# Shaping a minibinder against an HNH nuclease domain protein

A tryptophan on one of the target's helices presents its broad indole ring to the binder. The target is an HNH nuclease domain-containing protein from Anaeromicropila herbilytica, possibly a single domain of it, and the binder is a 74-residue minibinder. All structures and outcomes here come from a structure prediction model, and no binding is measured.

Target sequence: MDTITLRNDLSVYRKILFNEFEEHTCFYCGKELDHGDIHVDHFIPWSFIKDDNLWNLVLSCPKCNLKKSDRLTPDLFVDNLIERNHMIIEKSAELISPSYQEKKLRLIYYWAKCNGYHDIWTPERKVHTLEKVQ

Starting design: QEEKDGTHVPPPPQKLFKEFRDEILEKLEEKGYDAEVSPDGKYLAIRPNPEKLPGKKLSAKELAQVVAKAIQEI

This is the structural model for those sequences.
């Protein structure tokens, strides 16, 4: 962490993500977010990806933001992020880079996991998701 | 050719990698990197091209980030 931080102010992305959805819950734990307690988090850590793309940005509560730190989540959350991005694309396609693809997101996630980001953080409060659908 | 200087980046899941492999290699070449897939297809060997990026040395992590950037751009 001895490099100069060159990332943009994330407040614009917080406003965009807040306005895209009627319900505002933490991406990781599902807790309802208060207006003053909303953080923007890089799903794939900024230390690896070095970029501020909306498809990689989520709203999180302060607790999850702090605990996740610079770690990856279990890959179940990649599925959740892909679904979230699909919803943005359906409503406001211009907000997501035209080069974005769900398979690229999966590839970058596993690339990070194989290249130093093997410490996995699981949210304390489990999110109900469909585990297996055949 | 010394792998310690980041000539080798561990592979991702093979199905995803294979789908994008040619585009990744082309993008890396555009960025000044020599890159090739191992004969068994399981890893990517990458290094800065000494003529295009003279004297450039990158760690394995830094090369993985170069690849991640290429993936974003294809």
């Amino acid at each position: 962490m001895d490099t100069i931080t060159l990332r943009n102010d994330l407040s614009v992305y917080r406003k965009i993500l807040f306005n895209e959805f009627e319900e505002h819950t933490c991406f990781y734990c599902g807790k309802e977010l208060d207006h003053g307690d909303i953080h923007v988090d890089h799903f794939i850590p900024w230390s690896f990806i070095k970029d501020d793309n909306l498809w990689n940005l989520v709203l999180s509560c302060p607790k999850c933001n702090l605990k996740k730190s610079d770690r990856l989540t279990p890959d179940l959350f990649v599925d959740n992020l892909i679904e979230r991005n699909h919803m943005i694309i359906e409503k406001s396609a211009e907000l997501i880079s035209p080069s974005y693809q769900e398979k690229k997101l999966r590839l970058i996630y596993y690339w990070a996991k194989c290249n130093g980001y093997h410490d996995i953080w699981t949210p304390e409060r489990k999110v109900h998701t469909l585990e297996k659908v055949q | 050719q010394e792998e310690k200087d980041g000539t080798h980046v561990p592979p991702p899941p093979q199905k995803l990698f294979k789908e994008f492999r040619d585009e990744i290699l082309e993008k890396l070449e555009e960025k000044g990197y020599d890159a090739e897939v191992s004969p068994d297809g399981k890893y990517l060997a990458i290094r800065p091209n000494p003529e295009k990026l003279p004297g450039k040395k990158l760690s394995a992590k830094e090369l993985a980030q170069v690849v991640a950037k290429a993936i974003q751009e294809i």

That tryptophan is Trp111. The binder's first helix lies against target Lys103 and Leu107, while its second runs across target Phe48, Ile108 and Trp111. Each variant is made from the best design so far, called the incumbent, and compared with it.

## 1. What does Ile24Leu + Ala68His do?

Binder Ile24, in the first helix, grazes target Leu107, and Ala68, in the second, rests on target Phe48. The pair is predicted to impair binding severely. The variant cannot be placed with confidence, so its contacts are unknown. Histidine may be too bulky beside Phe48, but neither substitution can be blamed alone.

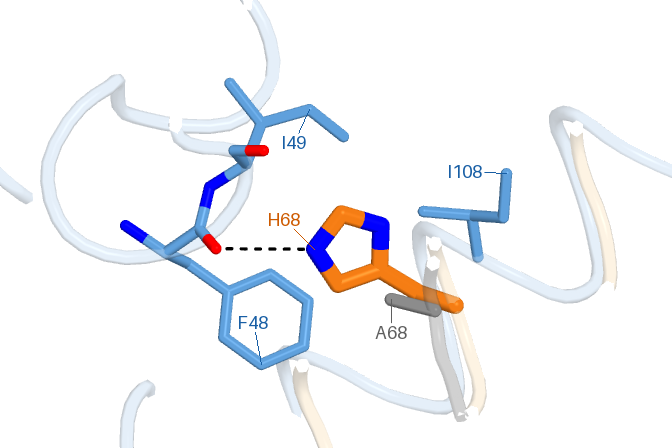
Ala68His is shown with the old side chain in gray, the new one in orange, and target Phe48, Ile49 and Ile108 in blue. Only one of the repeated predictions is pictured each time, with dashes for its possible hydrogen bonds; the description keeps to bonds found in a majority of the models.

## 2. How does Leu16Asp fare?

Leu16, in the binder's first helix, lies against target Lys103, Arg106 and Leu107. Predicted affinity decreases. Aspartate only brushes those residues. Although lysine and arginine are positive, their long hydrocarbon stems probably suit leucine better than a short acid.

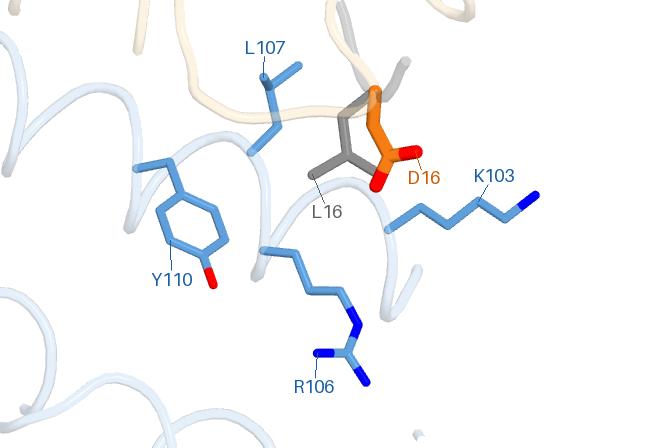
Leu16Asp is shown with target Lys103, Arg106, Leu107 and Tyr110.

## 3. What follows from Ala68Gly?

This substitution removes the binder methyl group that meets target Phe48. The variant underperforms in silico. Glycine hardly reaches target Phe48, Ile108 or Trp111. Binder Gln65 loses its hydrogen bond to the Phe48 backbone, though Gln72 gains one to the backbone of target Ile49. Lost packing and a more flexible helix are both plausible costs.

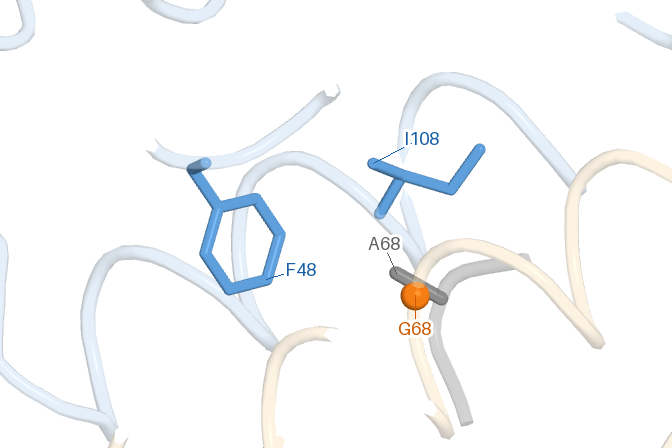
Ala68Gly appears beside target Phe48 and Ile108.

## 4. What is the effect of Lys61Ser + Ile74Ser?

Lys61, in the binder's second helix, touches target Tyr117, and the terminal Ile74 leans on target Lys104. The predicted effect is negative. Ser61 finds no lasting partner, and Ser74 keeps the backbone hydrogen bond to Lys104 but loses the packing. Shortening either side chain could be responsible.

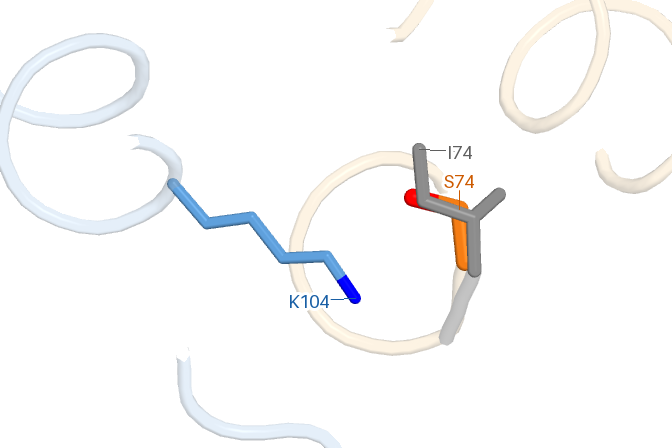
Ile74Ser is shown with target Lys104.

## 5. How does Lys61Leu + Leu63His compare?

In the binder's second helix, Lys61 meets target Tyr117, while Leu63 has no consistent target contact. The variant is superior by the score and becomes the incumbent, carrying both substitutions forward. Leu61 settles against target Phe48, and His63 stays off the interface. Nonpolar contact with the phenyl ring is a plausible reason, although histidine's share is not tested separately.

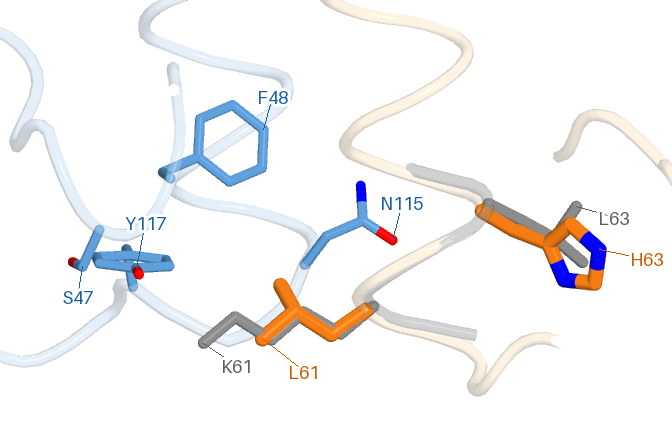
Lys61Leu + Leu63His is shown with target Ser47, Phe48, Asn115 and Tyr117.

## 6. What happens with Phe20Tyr?

Phe20, in the binder's first helix, lays its ring against target Lys103, Lys104 and Leu107. Predicted affinity is essentially unchanged, and the incumbent stays. Tyrosine keeps those contacts and adds a hydrogen bond to target Gln101. That bond may do little more than replace bonds to water.

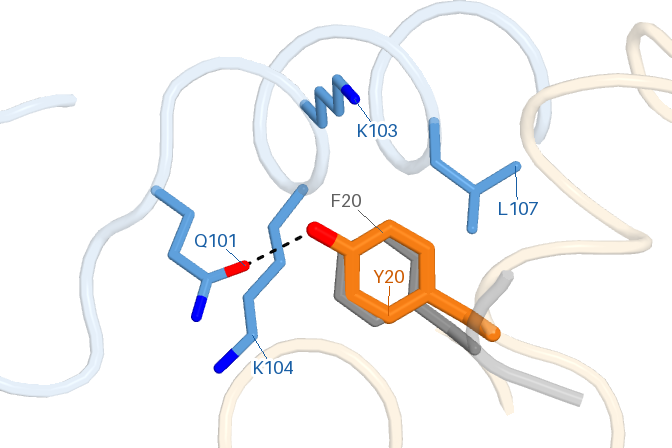
Phe20Tyr appears with target Gln101, Lys103, Lys104 and Leu107.

## 7. What does Val67Asn do?

Val67, in the binder's second helix, sits against target Trp111. The substitution is predicted to impair binding. Asparagine still touches the tryptophan, but the backbone hydrogen bond between binder Ala64 and Trp111 disappears. A polar amide is probably a poorer neighbor for the indole than valine's methyl groups.

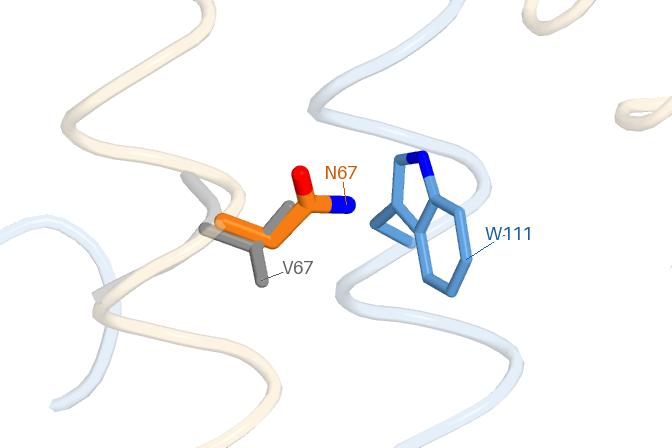
Val67Asn is shown beside target Trp111.

## 8. How does Glu19Asp fare?

Glu19, in the binder's first helix, lies along target Lys103 and forms a salt bridge with it. The variant performs about equally in silico and is not kept. The shorter aspartate gives up the packing but retains the salt bridge, which suggests that the extra length contributes little.

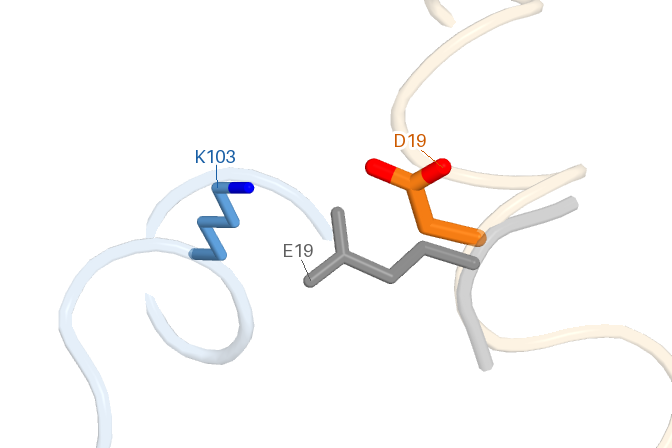
Glu19Asp is shown with target Lys103.

## 9. What follows from Phe20Ser?

Serine replaces the binder ring that covers target Lys103, Lys104 and Leu107. The variant is inferior by the score. Ser20 forms a hydrogen bond to Lys103, but the packing is gone. Binder Gln72 also trades hydrogen bonds with target Asn53 and Ser99 for one with Lys104. A small polar group apparently cannot make up for the ring's surface.

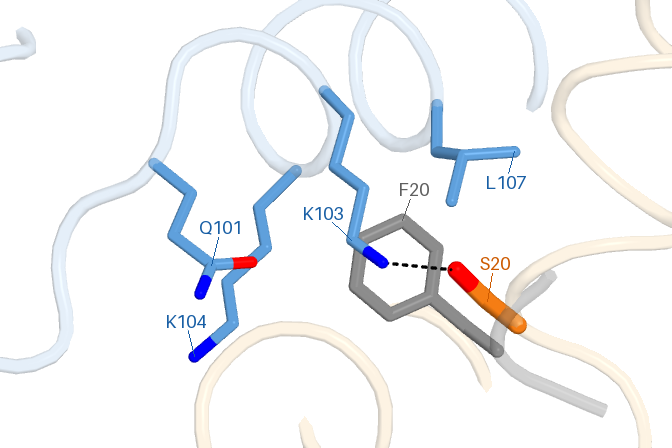
Phe20Ser appears with target Gln101, Lys103, Lys104 and Leu107.

## 10. What is the effect of Phe20Asp?

Here an acid replaces the same binder ring, beside target Lys103, Lys104 and Leu107. Predicted affinity decreases. Asp20 forms a salt bridge with Lys103 while binder Glu19 loses its own, so one charge pair merely replaces another. Taken with tyrosine and serine, this suggests that the position depends on broad nonpolar packing.

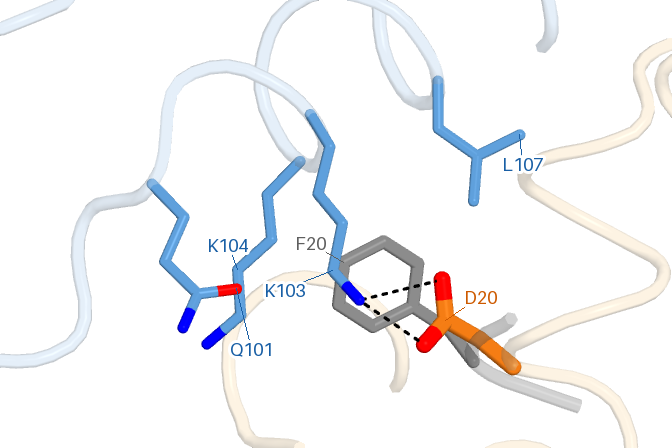
Phe20Asp is shown with target Gln101, Lys103, Lys104 and Leu107.

## 11. How does Pro12Leu compare?

Pro12, in the loop before the binder's first helix, touches target Trp111. The variant outperforms the incumbent in silico and replaces it. Leucine keeps that contact, and binder Pro13 now reaches Trp111 as binder Phe17 loses touch with it. Releasing proline's backbone constraint may let the loop fit the indole more closely.

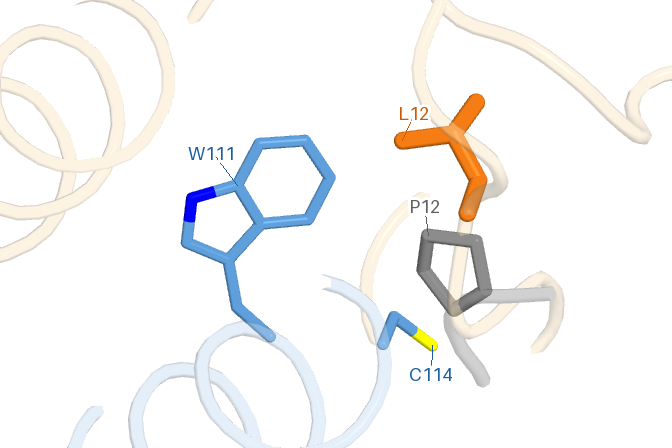
Pro12Leu appears beside target Trp111 and Cys114.

## 12. What happens with Pro10Leu?

Pro10, in the binder's first strand, also rests on target Trp111. Predicted affinity increases, and Leu10 joins the incumbent. Leucine stays on the tryptophan, while binder Pro11 gains packing and a backbone hydrogen bond with target Asn115. Binder Phe17 also meets target Leu107. The benefit may come largely from how these other residues are repositioned.

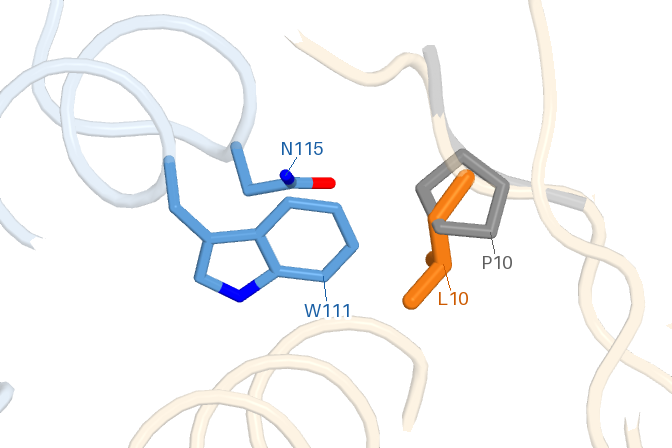
Pro10Leu is shown with target Trp111 and Asn115.

## 13. What does Leu44Tyr do?

Leu44 reaches target Trp111 from the binder's third strand. The predicted effect is strongly negative. Tyrosine makes no stable target contact, binder Pro11 loses its hold on target Asn115, and binder Pro13 leaves target Tyr110. The larger, rigid side chain probably fails to fit leucine's space and disturbs the surrounding interface.

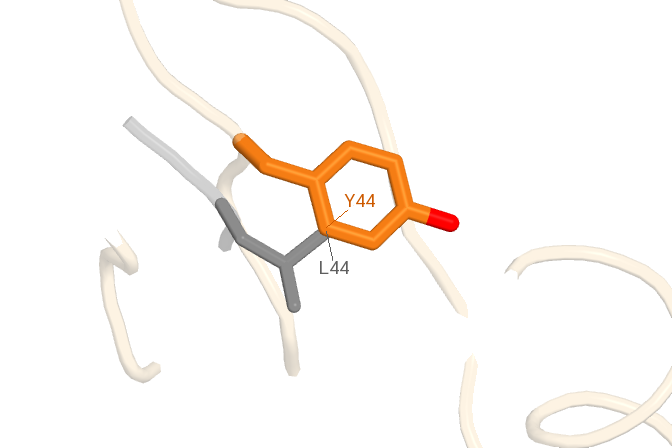
Leu44Tyr is shown with the old binder laid onto the new pose and no target residues drawn.

## 14. How does Phe17Ile + Ile24Phe fare?

In the binder's first helix, Phe17 contacts target Leu107 and Trp111, while Ile24 just skims Leu107. The variant is far inferior by the score. Ile17 scarcely reaches Leu107, and Phe24 has no regular target partner. Binder Pro11 and Leu12 also part from target Asn115 and Trp111, respectively. Losing the ring at position 17 or crowding the fold at position 24 could each explain the result.

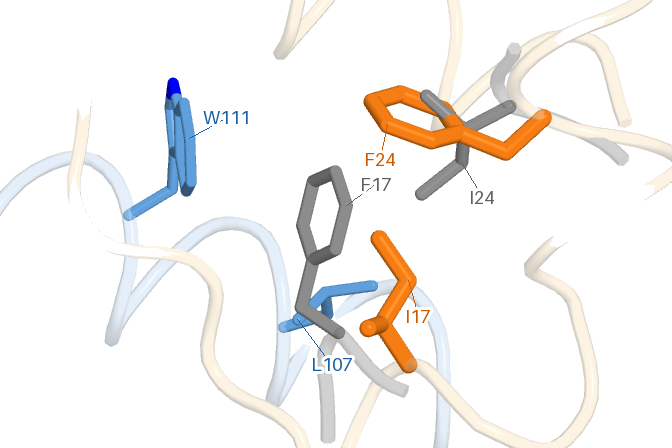
Phe17Ile + Ile24Phe is shown with target Leu107 and Trp111.

## 15. What follows from Pro13Gly?

In the incumbent's loop, Pro13 nestles against target Tyr110, Trp111 and Cys114. This variant underperforms in silico. Glycine holds none of those contacts, and binder Pro11 separates from target Asn115. Binder Leu16 shifts from target Tyr110 to Lys103. Proline likely supplies both a nonpolar surface and the stiffness that positions its neighbors.

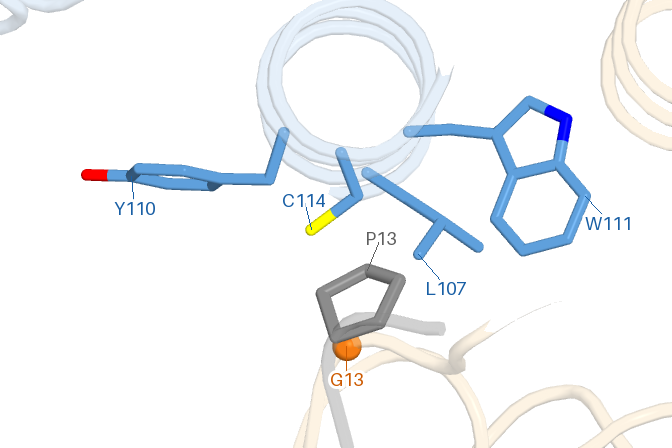
Pro13Gly appears with target Leu107, Tyr110, Trp111 and Cys114.

## 16. What is the effect of Val67Lys?

A long, charged side chain replaces the binder valine that adjoins target Trp111. Predicted affinity decreases sharply. Lysine still contacts the tryptophan, but binder Pro13 no longer does, and binder Pro11 loses its packing and hydrogen bond with target Asn115. As with asparagine, a polar group seems to upset the cluster around the indole even while touching it.

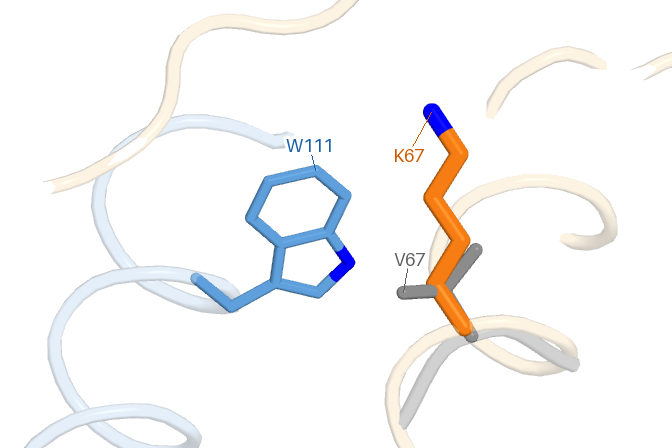
Val67Lys is shown beside target Trp111.

## The resulting design

The best design overall carries Pro10Leu + Pro12Leu + Lys61Leu + Leu63His. It far outperforms the starting design in silico, and its interface is predicted with confidence.

Final design: QEEKDGTHVLPLPQKLFKEFRDEILEKLEEKGYDAEVSPDGKYLAIRPNPEKLPGKKLSALEHAQVVAKAIQEI

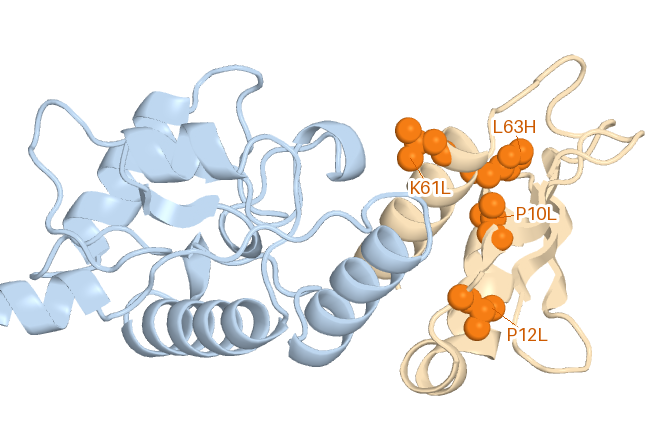
The whole final complex is shown with the target in pale blue, the binder in pale orange, and side chains that differ from the start as orange spheres.

## What this target wants from a binder

The predictions favor a close, nonpolar enclosure of target Trp111, formed by binder Leu10, Leu12, Pro13, Phe17, Leu44, Ala64 and Val67. Leucine is preferred to proline at positions 10 and 12, whereas proline is preferred to glycine at 13. Positions 44 and 67 appear to suit aliphatic side chains of modest size. Nearby, the backbone hydrogen bond between binder Pro11 and target Asn115 accompanies the best design, although its contribution is never isolated.

Against target Phe48, the favored arrangement has a small alanine at binder position 68 and leucine at 61, the latter tested only alongside His63. Along target Lys103, Lys104, Arg106 and Leu107, the predictions favor nonpolar packing despite the positive charge, with leucine at binder position 16 and an aromatic ring at 20. Either acid at position 19 supplies the salt bridge. Binder Gln65 and Gln72 add hydrogen bonds, Ile71 adds packing, and Lys69 pairs with target Asp51, but none of these is varied.

The predictions disfavor aspartate at binder position 16, small polar residues at 20, tyrosine at 44, asparagine or lysine at 67, and glycine at 13 or 68. Both variants that alter Ile24 fare very poorly, though each carries a second substitution. Overall, the modelled interface favors keeping well-fitted nonpolar contacts over trading them for a new hydrogen bond or salt bridge.